Engineer: The site on ribosomal-protein-alanine acetyltransferase from Labrys mixes hydrophobic side chains with charges and exposed backbone. How does a 91-residue minibinder cover the greasy parts while satisfying the polar ones?

The target sequence: MDICIRKAEGEKDLSFMLGLGRRLAAVIETGLHEPAEIQAFQDAFSAVNLRNPAAGSLSLIAEDSVGIGHGFLHALPGADGITGRTIGYVALLAVTEEAEGTGVAKRLLASAEDWAREQGYAALSLDVFASNHRGRLFYERNGFATETLRLVKKL

The starting binder: GRKLNEDHKRRLLDLLQQLIDVFRAAGVPAEARVVAILQEHKQLVREGKFTYAHYNRAVRLVAANFGAESEDLEKSAKILRKIWEVLEEAQ

The two are predicted to dock like this:
């Protein structure tokens, strides 16, 4: 797939990111939540991050040669949980179904790594739900290691 | 390095209070818990220990309690953007 990575801008890109971001809920299963609750949280999380993006955050679009979007990433400064040092944080990474397995997600992630290095951050971090097996395998293959686990027991 | 001067602290305390007021006016089921967390954030501001981690936690509190198309989410997101701007100035 012939892809160009560029910064997101304008209402058309926002609509693309919000729309595609809905797919992120599809891989979330917790045992405690109904699908509608999970979808509502994902939509609100995307809206908070993307509609009023923090200055200095990064929003990237992956699009083909005819301008059709195939993925996006949103990253911003975060904090190391142990030291409080500023590190990079990937809040959202989504690709279209057509772009799965095509390398688009890897290219978006590589661009976020370059951004984090340019900012002087020693690390790039993210959160991934345990049920997102495809995402967890993707991040592991791209050099991420699990730092902490949040465990939940249904009573 | 990041340092919160007295002007930064004053602005952050005001903005965090505005966020608390949004949650109280909305009356969400988790109001008491959310307000307690945001009051702890105000204390961290006073101590000069408020960071991007606490900003990100506040983002998740908003996302967990307000719908994507709600007026309360939009109002909260604008407050959060201003909190971010103060943190950026303090770098």
């Amino acid at each position: 797939m012939d892809i160009c990575i560029r910064k997101a801008e304008g209402e058309k890109d926002l609509s693309f990111m919000l729309g595609l971001g809905r797919r992120l809920a599809a891989v979330i299963e917790t045992g405690l939540h109904e699908p509608a609750e999970i979808q509502a949280f994902q939509d609100a999380f995307s809206a908070v991050n993307l509609r009023n993006p923090a200055a200095g955050s990064l929003s990237l679009i992956a699009e083909d040669s005819v301008g059709i979007g195939h993925g996006f990433l949103h990253a911003l400064p975060g904090a190391d949980g142990i030291t409080g040092r500023t590190i990079g944080y990937v809040a959202l990474l989504a690709v279209t179904e057509e772009a799965e397995g095509t390398g688009v997600a890897k290219r978006l992630l590589a661009s976020a790594e370059d951004w984090a290095r340019e900012q002087g951050y020693a690390a790039l971090s993210l959160d991934v739900f345990a049920s997102n097996h495809r995402g967890r395998l993707f991040y592991e293959r791209n050099g991420f290691a699990t730092e902490t686990l949040r465990l939940v027991k249904k009573l | 390095g990041r340092k919160l001067n007295e002007d930064h602290k004053r602005r952050l305390l005001d903005l965090l209070q505005q966020l608390i007021d949004v949650f109280r006016a909305a009356g969400v089921p988790a109001e008491a818990r959310v307000v307690a967390i945001l009051q702890e954030h105000k204390q961290l501001v006073r101590e000069g220990k408020f960071t991007y981690a606490h900003y990100n936690r506040a983002v998740r509190l908003v996302a967990a309690n307000f719908g994507a198309e709600s007026e309360d989410l939009e109002k909260s997101a604008k407050i959060l953007r201003k909190i971010w701007e103060v943190l950026e100035e303090a770098q």

Analyst: Every structure and outcome here comes from computation, with nothing measured in an assay. The binder uses helices 3 and 4 and the loop between them to meet a target helix carrying F41, A44, F45, V48 and R51, along with nearby loops and strands. Each trial is compared with the parent sequence, meaning the best design so far.

Engineer: Is the binder swap E88Y likely to gain or lose affinity?

Analyst: It is predicted to gain, and Y88 enters the parent sequence. On helix 4, E88 only grazes target G56, whereas tyrosine lies against both A55 and G56. A broad ring plausibly covers these small loop residues better than a carboxylate, although binder A77 loses contact with target N52.

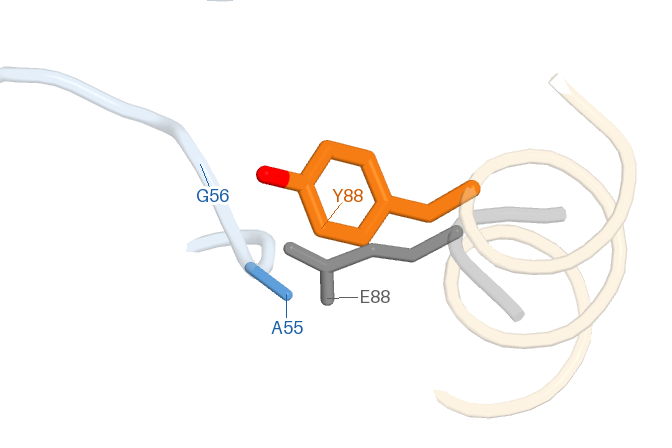
E88Y beside target A55 and G56, with the old side chain gray, the new one orange and target residues blue. Only one of the repeated predictions is pictured each time, with dashes for its possible hydrogen bonds; the text follows the consensus of the predictions, so the two can differ.

Engineer: Are Y52F, L73A and L80R together bad news for binding?

Analyst: Yes, very bad news in the prediction, with no reliable placement of the binder. In the parent sequence, Y52 rests on target P77, G78 and T86, L73 covers target A44 and V48, and L80 brushes V48. Shrinking L73 and adding charge nearby could spoil that hydrophobic patch, but neither is separated from the loss of the Y52 hydroxyl.

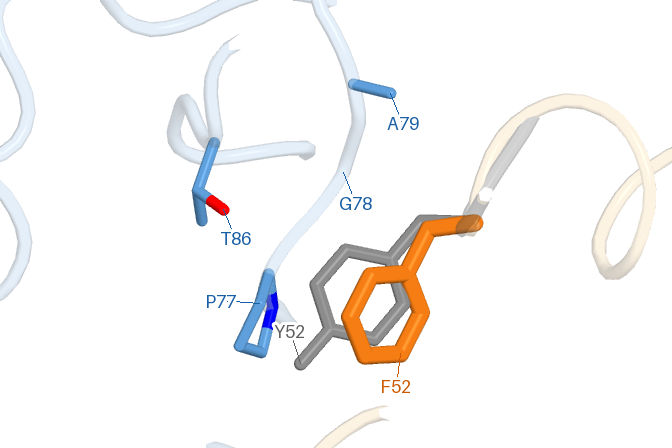
Y52F, overlaid on the earlier design's pose, with target P77, G78, A79 and T86.

Engineer: Pick the word for binding with R2S, Y52Q and L73D: stronger or weaker?

Analyst: Far weaker, as modelled, and no dependable complex emerges. Binder R2, in a loop, has no steady target contact to lose. The likelier costs are removing the Y52 ring and putting a carboxylate where L73 meets nonpolar target A44 and V48.

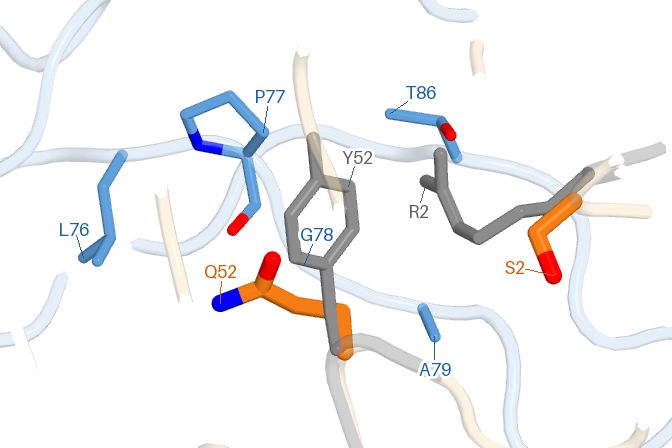
Y52Q and R2S, overlaid on the earlier design's pose, with target L76, P77, G78, A79 and T86.

Engineer: Does affinity rise or fall with N56Q and R81K?

Analyst: It is expected to rise, and both swaps carry forward. On helix 3, N56 has no steady partner, while glutamine, one methylene longer, reaches target Y89. On helix 4, lysine settles against target N52, which R81 only skims. Binder E74 also gains a hydrogen bond to N52, and binder A77 meets target V48 and N52. Either swap could be responsible.

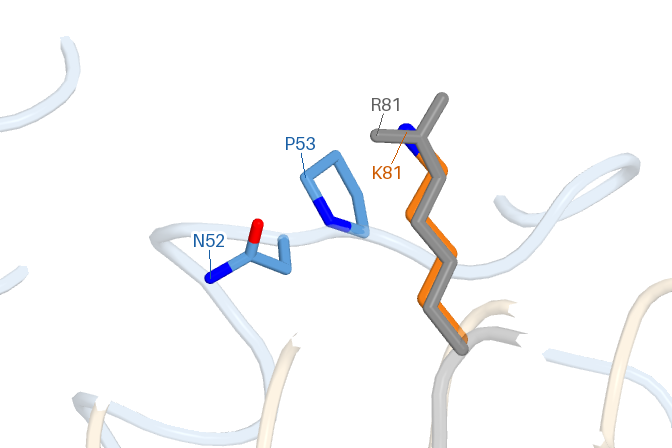
R81K with target N52 and P53.

Engineer: Is the trial of R60P, E69V and E74D bad news?

Analyst: Yes, predicted binding drops. R60 lies on target F45, hydrogen-bonds to Y89 and forms a salt bridge with D127; proline trades all that for target F41 and may strain helix 3. V69 loses the salt bridge to target R51, and the shorter D74 loses the hydrogen bond to target N52. Binder Q56 leaves Y89 for the backbone of target A79. The lost polar links probably outweigh the new contacts.

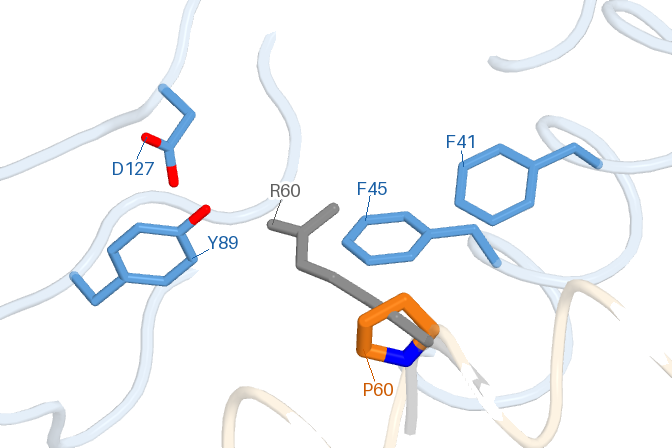
R60P with target F41, F45, Y89 and D127.

Engineer: Stronger or weaker with A68G alone?

Analyst: Much weaker, by prediction. This loop alanine sits against target D43 while its backbone hydrogen-bonds to target R51. Glycine merely brushes target A40 and A44, and binder E74 and A77 both lose target N52. Removing the methyl may loosen a loop that helps position helix 4.

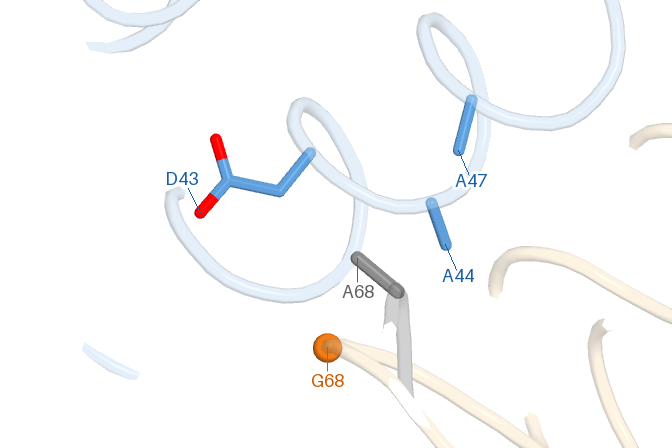
A68G with target D43, A44 and A47.

Engineer: Assess whether A63H gains or loses affinity.

Analyst: It is expected to lose heavily, with no trustworthy bound arrangement. A63 on helix 3 nestles among target F41, A44 and F45. A space that suits a methyl probably cannot take a larger, polar imidazole.

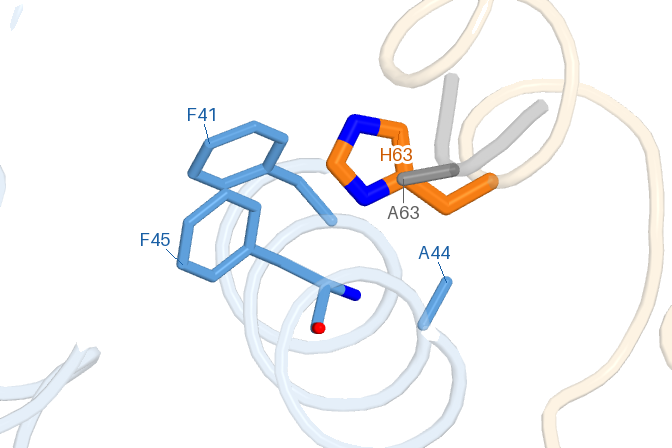
A63H with target F41, A44 and F45.

Engineer: Is E69G bad news for binding?

Analyst: Yes, computed binding is worse. The loop glutamate forms a salt bridge with target R51, and glycine makes no steady contact. Losing the charge pair is the likely cause, consistent with the earlier trial containing E69V, though added flexibility may contribute.

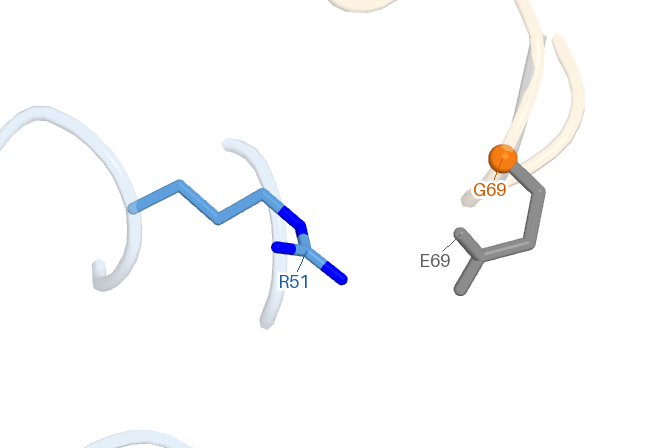
E69G with target R51.

Engineer: Which word fits Y52M, K81Q and W84I together, stronger or weaker?

Analyst: Stronger in the prediction, and all three join the parent sequence. M52 keeps target P77 and G78 and exchanges T86 for A79. Q81 stays on target N52 and adds a hydrogen bond to the P53 backbone. I84 keeps only target A54, giving up tryptophan's contacts with A55, L76 and P77, including a hydrogen bond to the A55 backbone. Binder Y88 now reaches P77, while binder R60 leaves target F45. Slimmer side chains may let the helices seat better, but no single swap earns the credit.

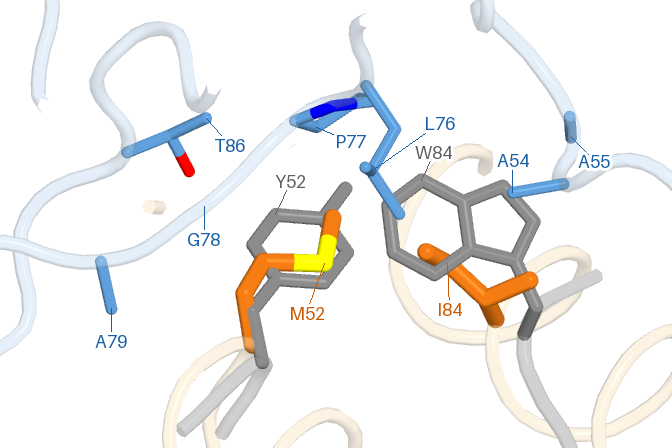
Y52M and W84I with target A54, A55, L76, P77, G78, A79 and T86.

Engineer: Are A68L and Q81R likely to gain or lose affinity?

Analyst: A large loss is predicted. R81 keeps glutamine's contacts with target N52 and P53, but L68 loses alanine's hold on target D43 and R51. Binder E69 and E74 both lose salt bridges to R51, though binder R60 regains target F45. That suggests leucine displaces the loop, without isolating it as the cause.

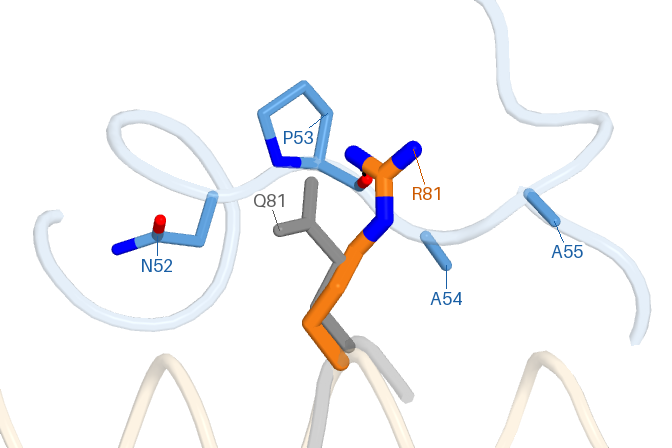
Q81R with target N52, P53, A54 and A55.

Engineer: Is restoring tyrosine with M52Y bad news?

Analyst: Neither good nor bad: predicted binding is about equal, and M52 stays. Tyrosine touches target P77, G78 and A79 as methionine does, and adds T86. This strand surface seems to accept either, so the earlier gain probably owes more to K81Q, W84I or both.

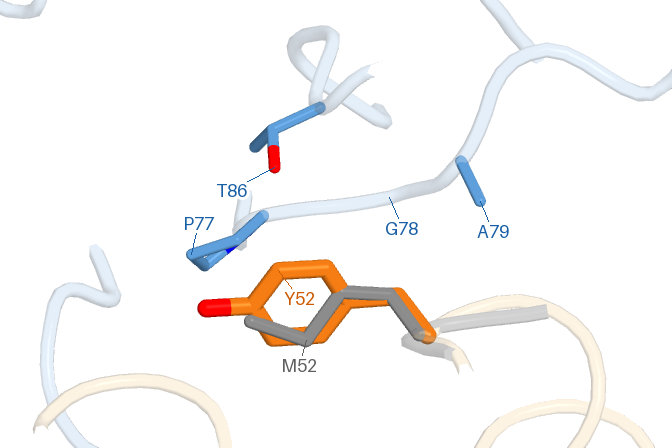
M52Y with target P77, G78, A79 and T86.

Engineer: Stronger or weaker for I84Y?

Analyst: Weaker, as computed. Tyrosine extends beyond target A54 to A55, L76 and P77, and hydrogen-bonds to the P77 backbone, while binder M52 loses target A79. The richer contacts do not explain the decline; the ring may disturb how its neighbors sit.

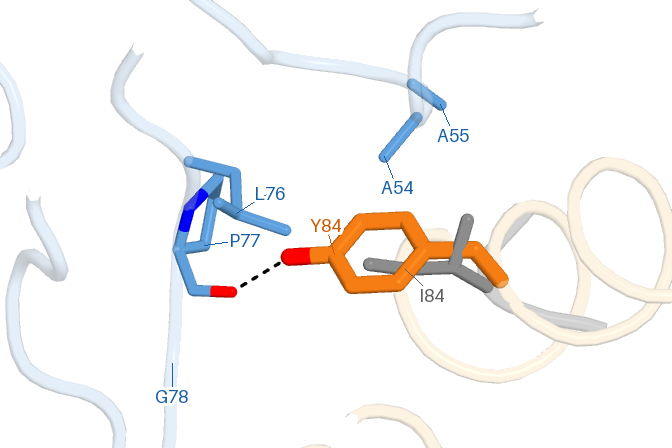
I84Y with target A54, A55, L76, P77 and G78.

Engineer: Assess E69Y with L73F: affinity gained or lost?

Analyst: Lost by a wide margin in the prediction, which cannot place the binder with confidence. Tyrosine removes the charge that pairs with target R51, and phenylalanine may be too bulky where leucine fits target A44 and V48. Both could contribute.

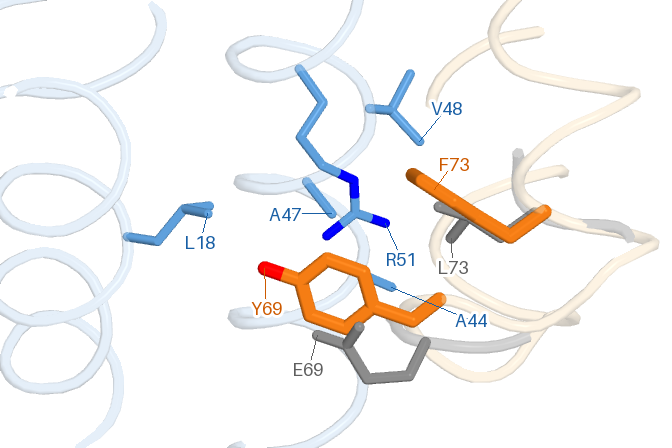
L73F and E69Y, overlaid on the earlier design's pose, with target L18, A44, A47, V48 and R51.

Engineer: Are A63V and F66I bad news?

Analyst: Yes, modelled binding is far worse. V63 still meets target F41, A44 and F45, and binder loop position 66 grazes A44 either way. Binder A68 gains A44, but binder Q56, V59 and A64 lose target Y89, V48 and F41, respectively. Branched valine may wedge helix 3 away, which would fit A63H, though F66I could share the blame.

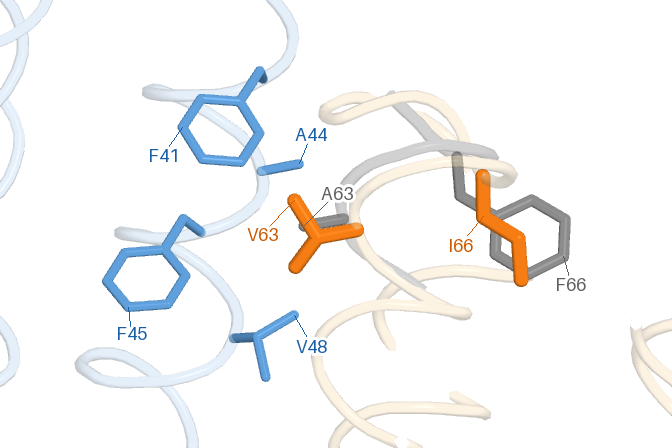
A63V and F66I with target F41, A44, F45 and V48.

Engineer: Pick the word for A53W, A68Y and L73Y: stronger or weaker?

Analyst: Far weaker is the prediction, with no convincing complex. In the parent sequence, A53 on helix 3 only skims target A79, A68 holds target D43 and R51, and L73 covers target A44 and V48. Three large aromatics probably crowd the interface, but their separate effects are unknown.

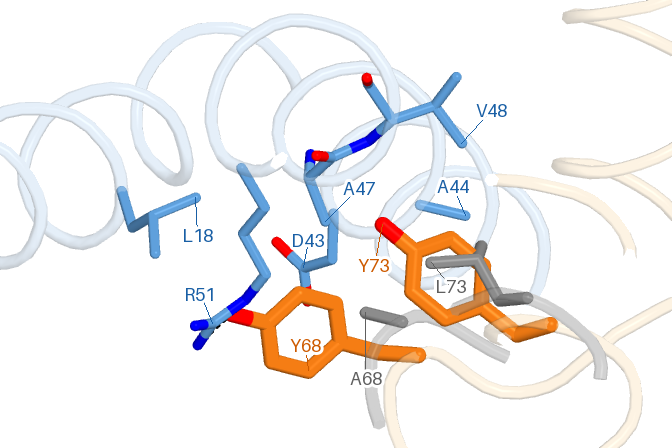
L73Y and A68Y with target L18, D43, A44, A47, V48 and R51.

Engineer: Does A68Y with A77H gain or lose affinity?

Analyst: It is predicted to lose a great deal, again without a reliable placement. Tyrosine replaces the small loop residue beside target D43, and histidine replaces the helix 4 alanine against target V48 and N52. Both spots may lack room for a ring.

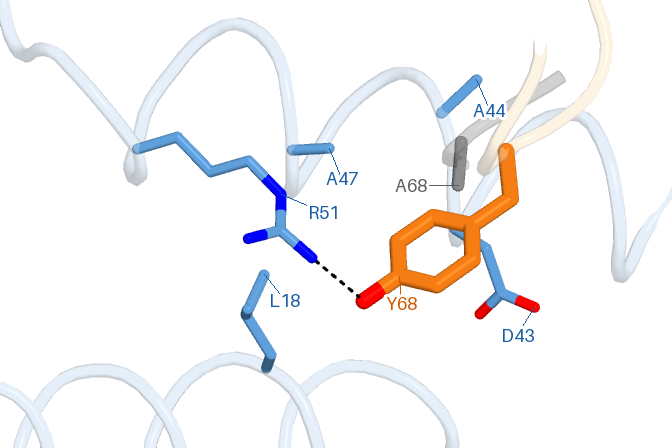
A68Y with target L18, D43, A44, A47 and R51.

Engineer: Which design ranks best overall?

Analyst: The one carrying Y52M, N56Q, R81Q, W84I and E88Y relative to the start. Its predicted binding is far better, and its interface is confidently modelled.

Its sequence: GRKLNEDHKRRLLDLLQQLIDVFRAAGVPAEARVVAILQEHKQLVREGKFTMAHYQRAVRLVAANFGAESEDLEKSAKILQKIIEVLYEAQ

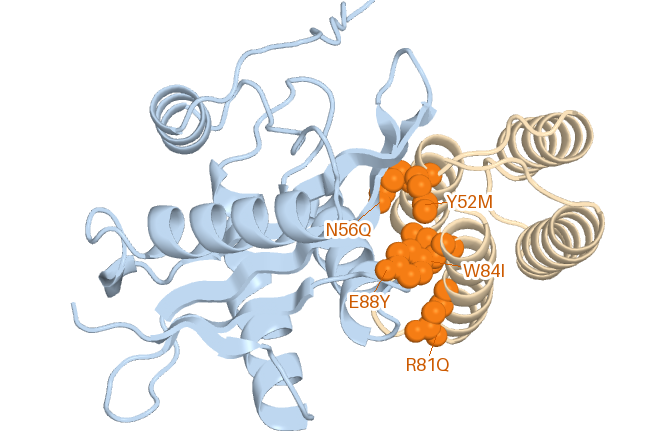
The final complex, with the target pale blue, the binder pale orange and side chains that differ from the start as orange spheres.

Engineer: What does this target want from a binder?

Analyst: The predictions favor a close, nonpolar fit against the target helix: binder A63 among target F41, A44 and F45, with binder V59, L73 and A77 around target V48. In the binder loop, they favor alanine at 68 and an acidic side chain at 69, both engaging target R51. Single swaps support A63, A68 and E69, while the case for L73 and A77 rests on combined swaps and that for V59 on contacts alone.

Around that core, the favored design pairs binder R60 with target Y89 and D127, Q56 with target Y89, E74 with target R51 and N52, and Q81 with target N52 and the P53 backbone. Binder position 88 prefers tyrosine to glutamate, 84 prefers isoleucine to tyrosine, and 52 accepts methionine or tyrosine.

The predictions argue against added bulk at 63, glycine or large residues at 68, and removing the charge at 69. Less directly, they disfavor proline at 60, histidine at 77, and small, charged or aromatic replacements for L73.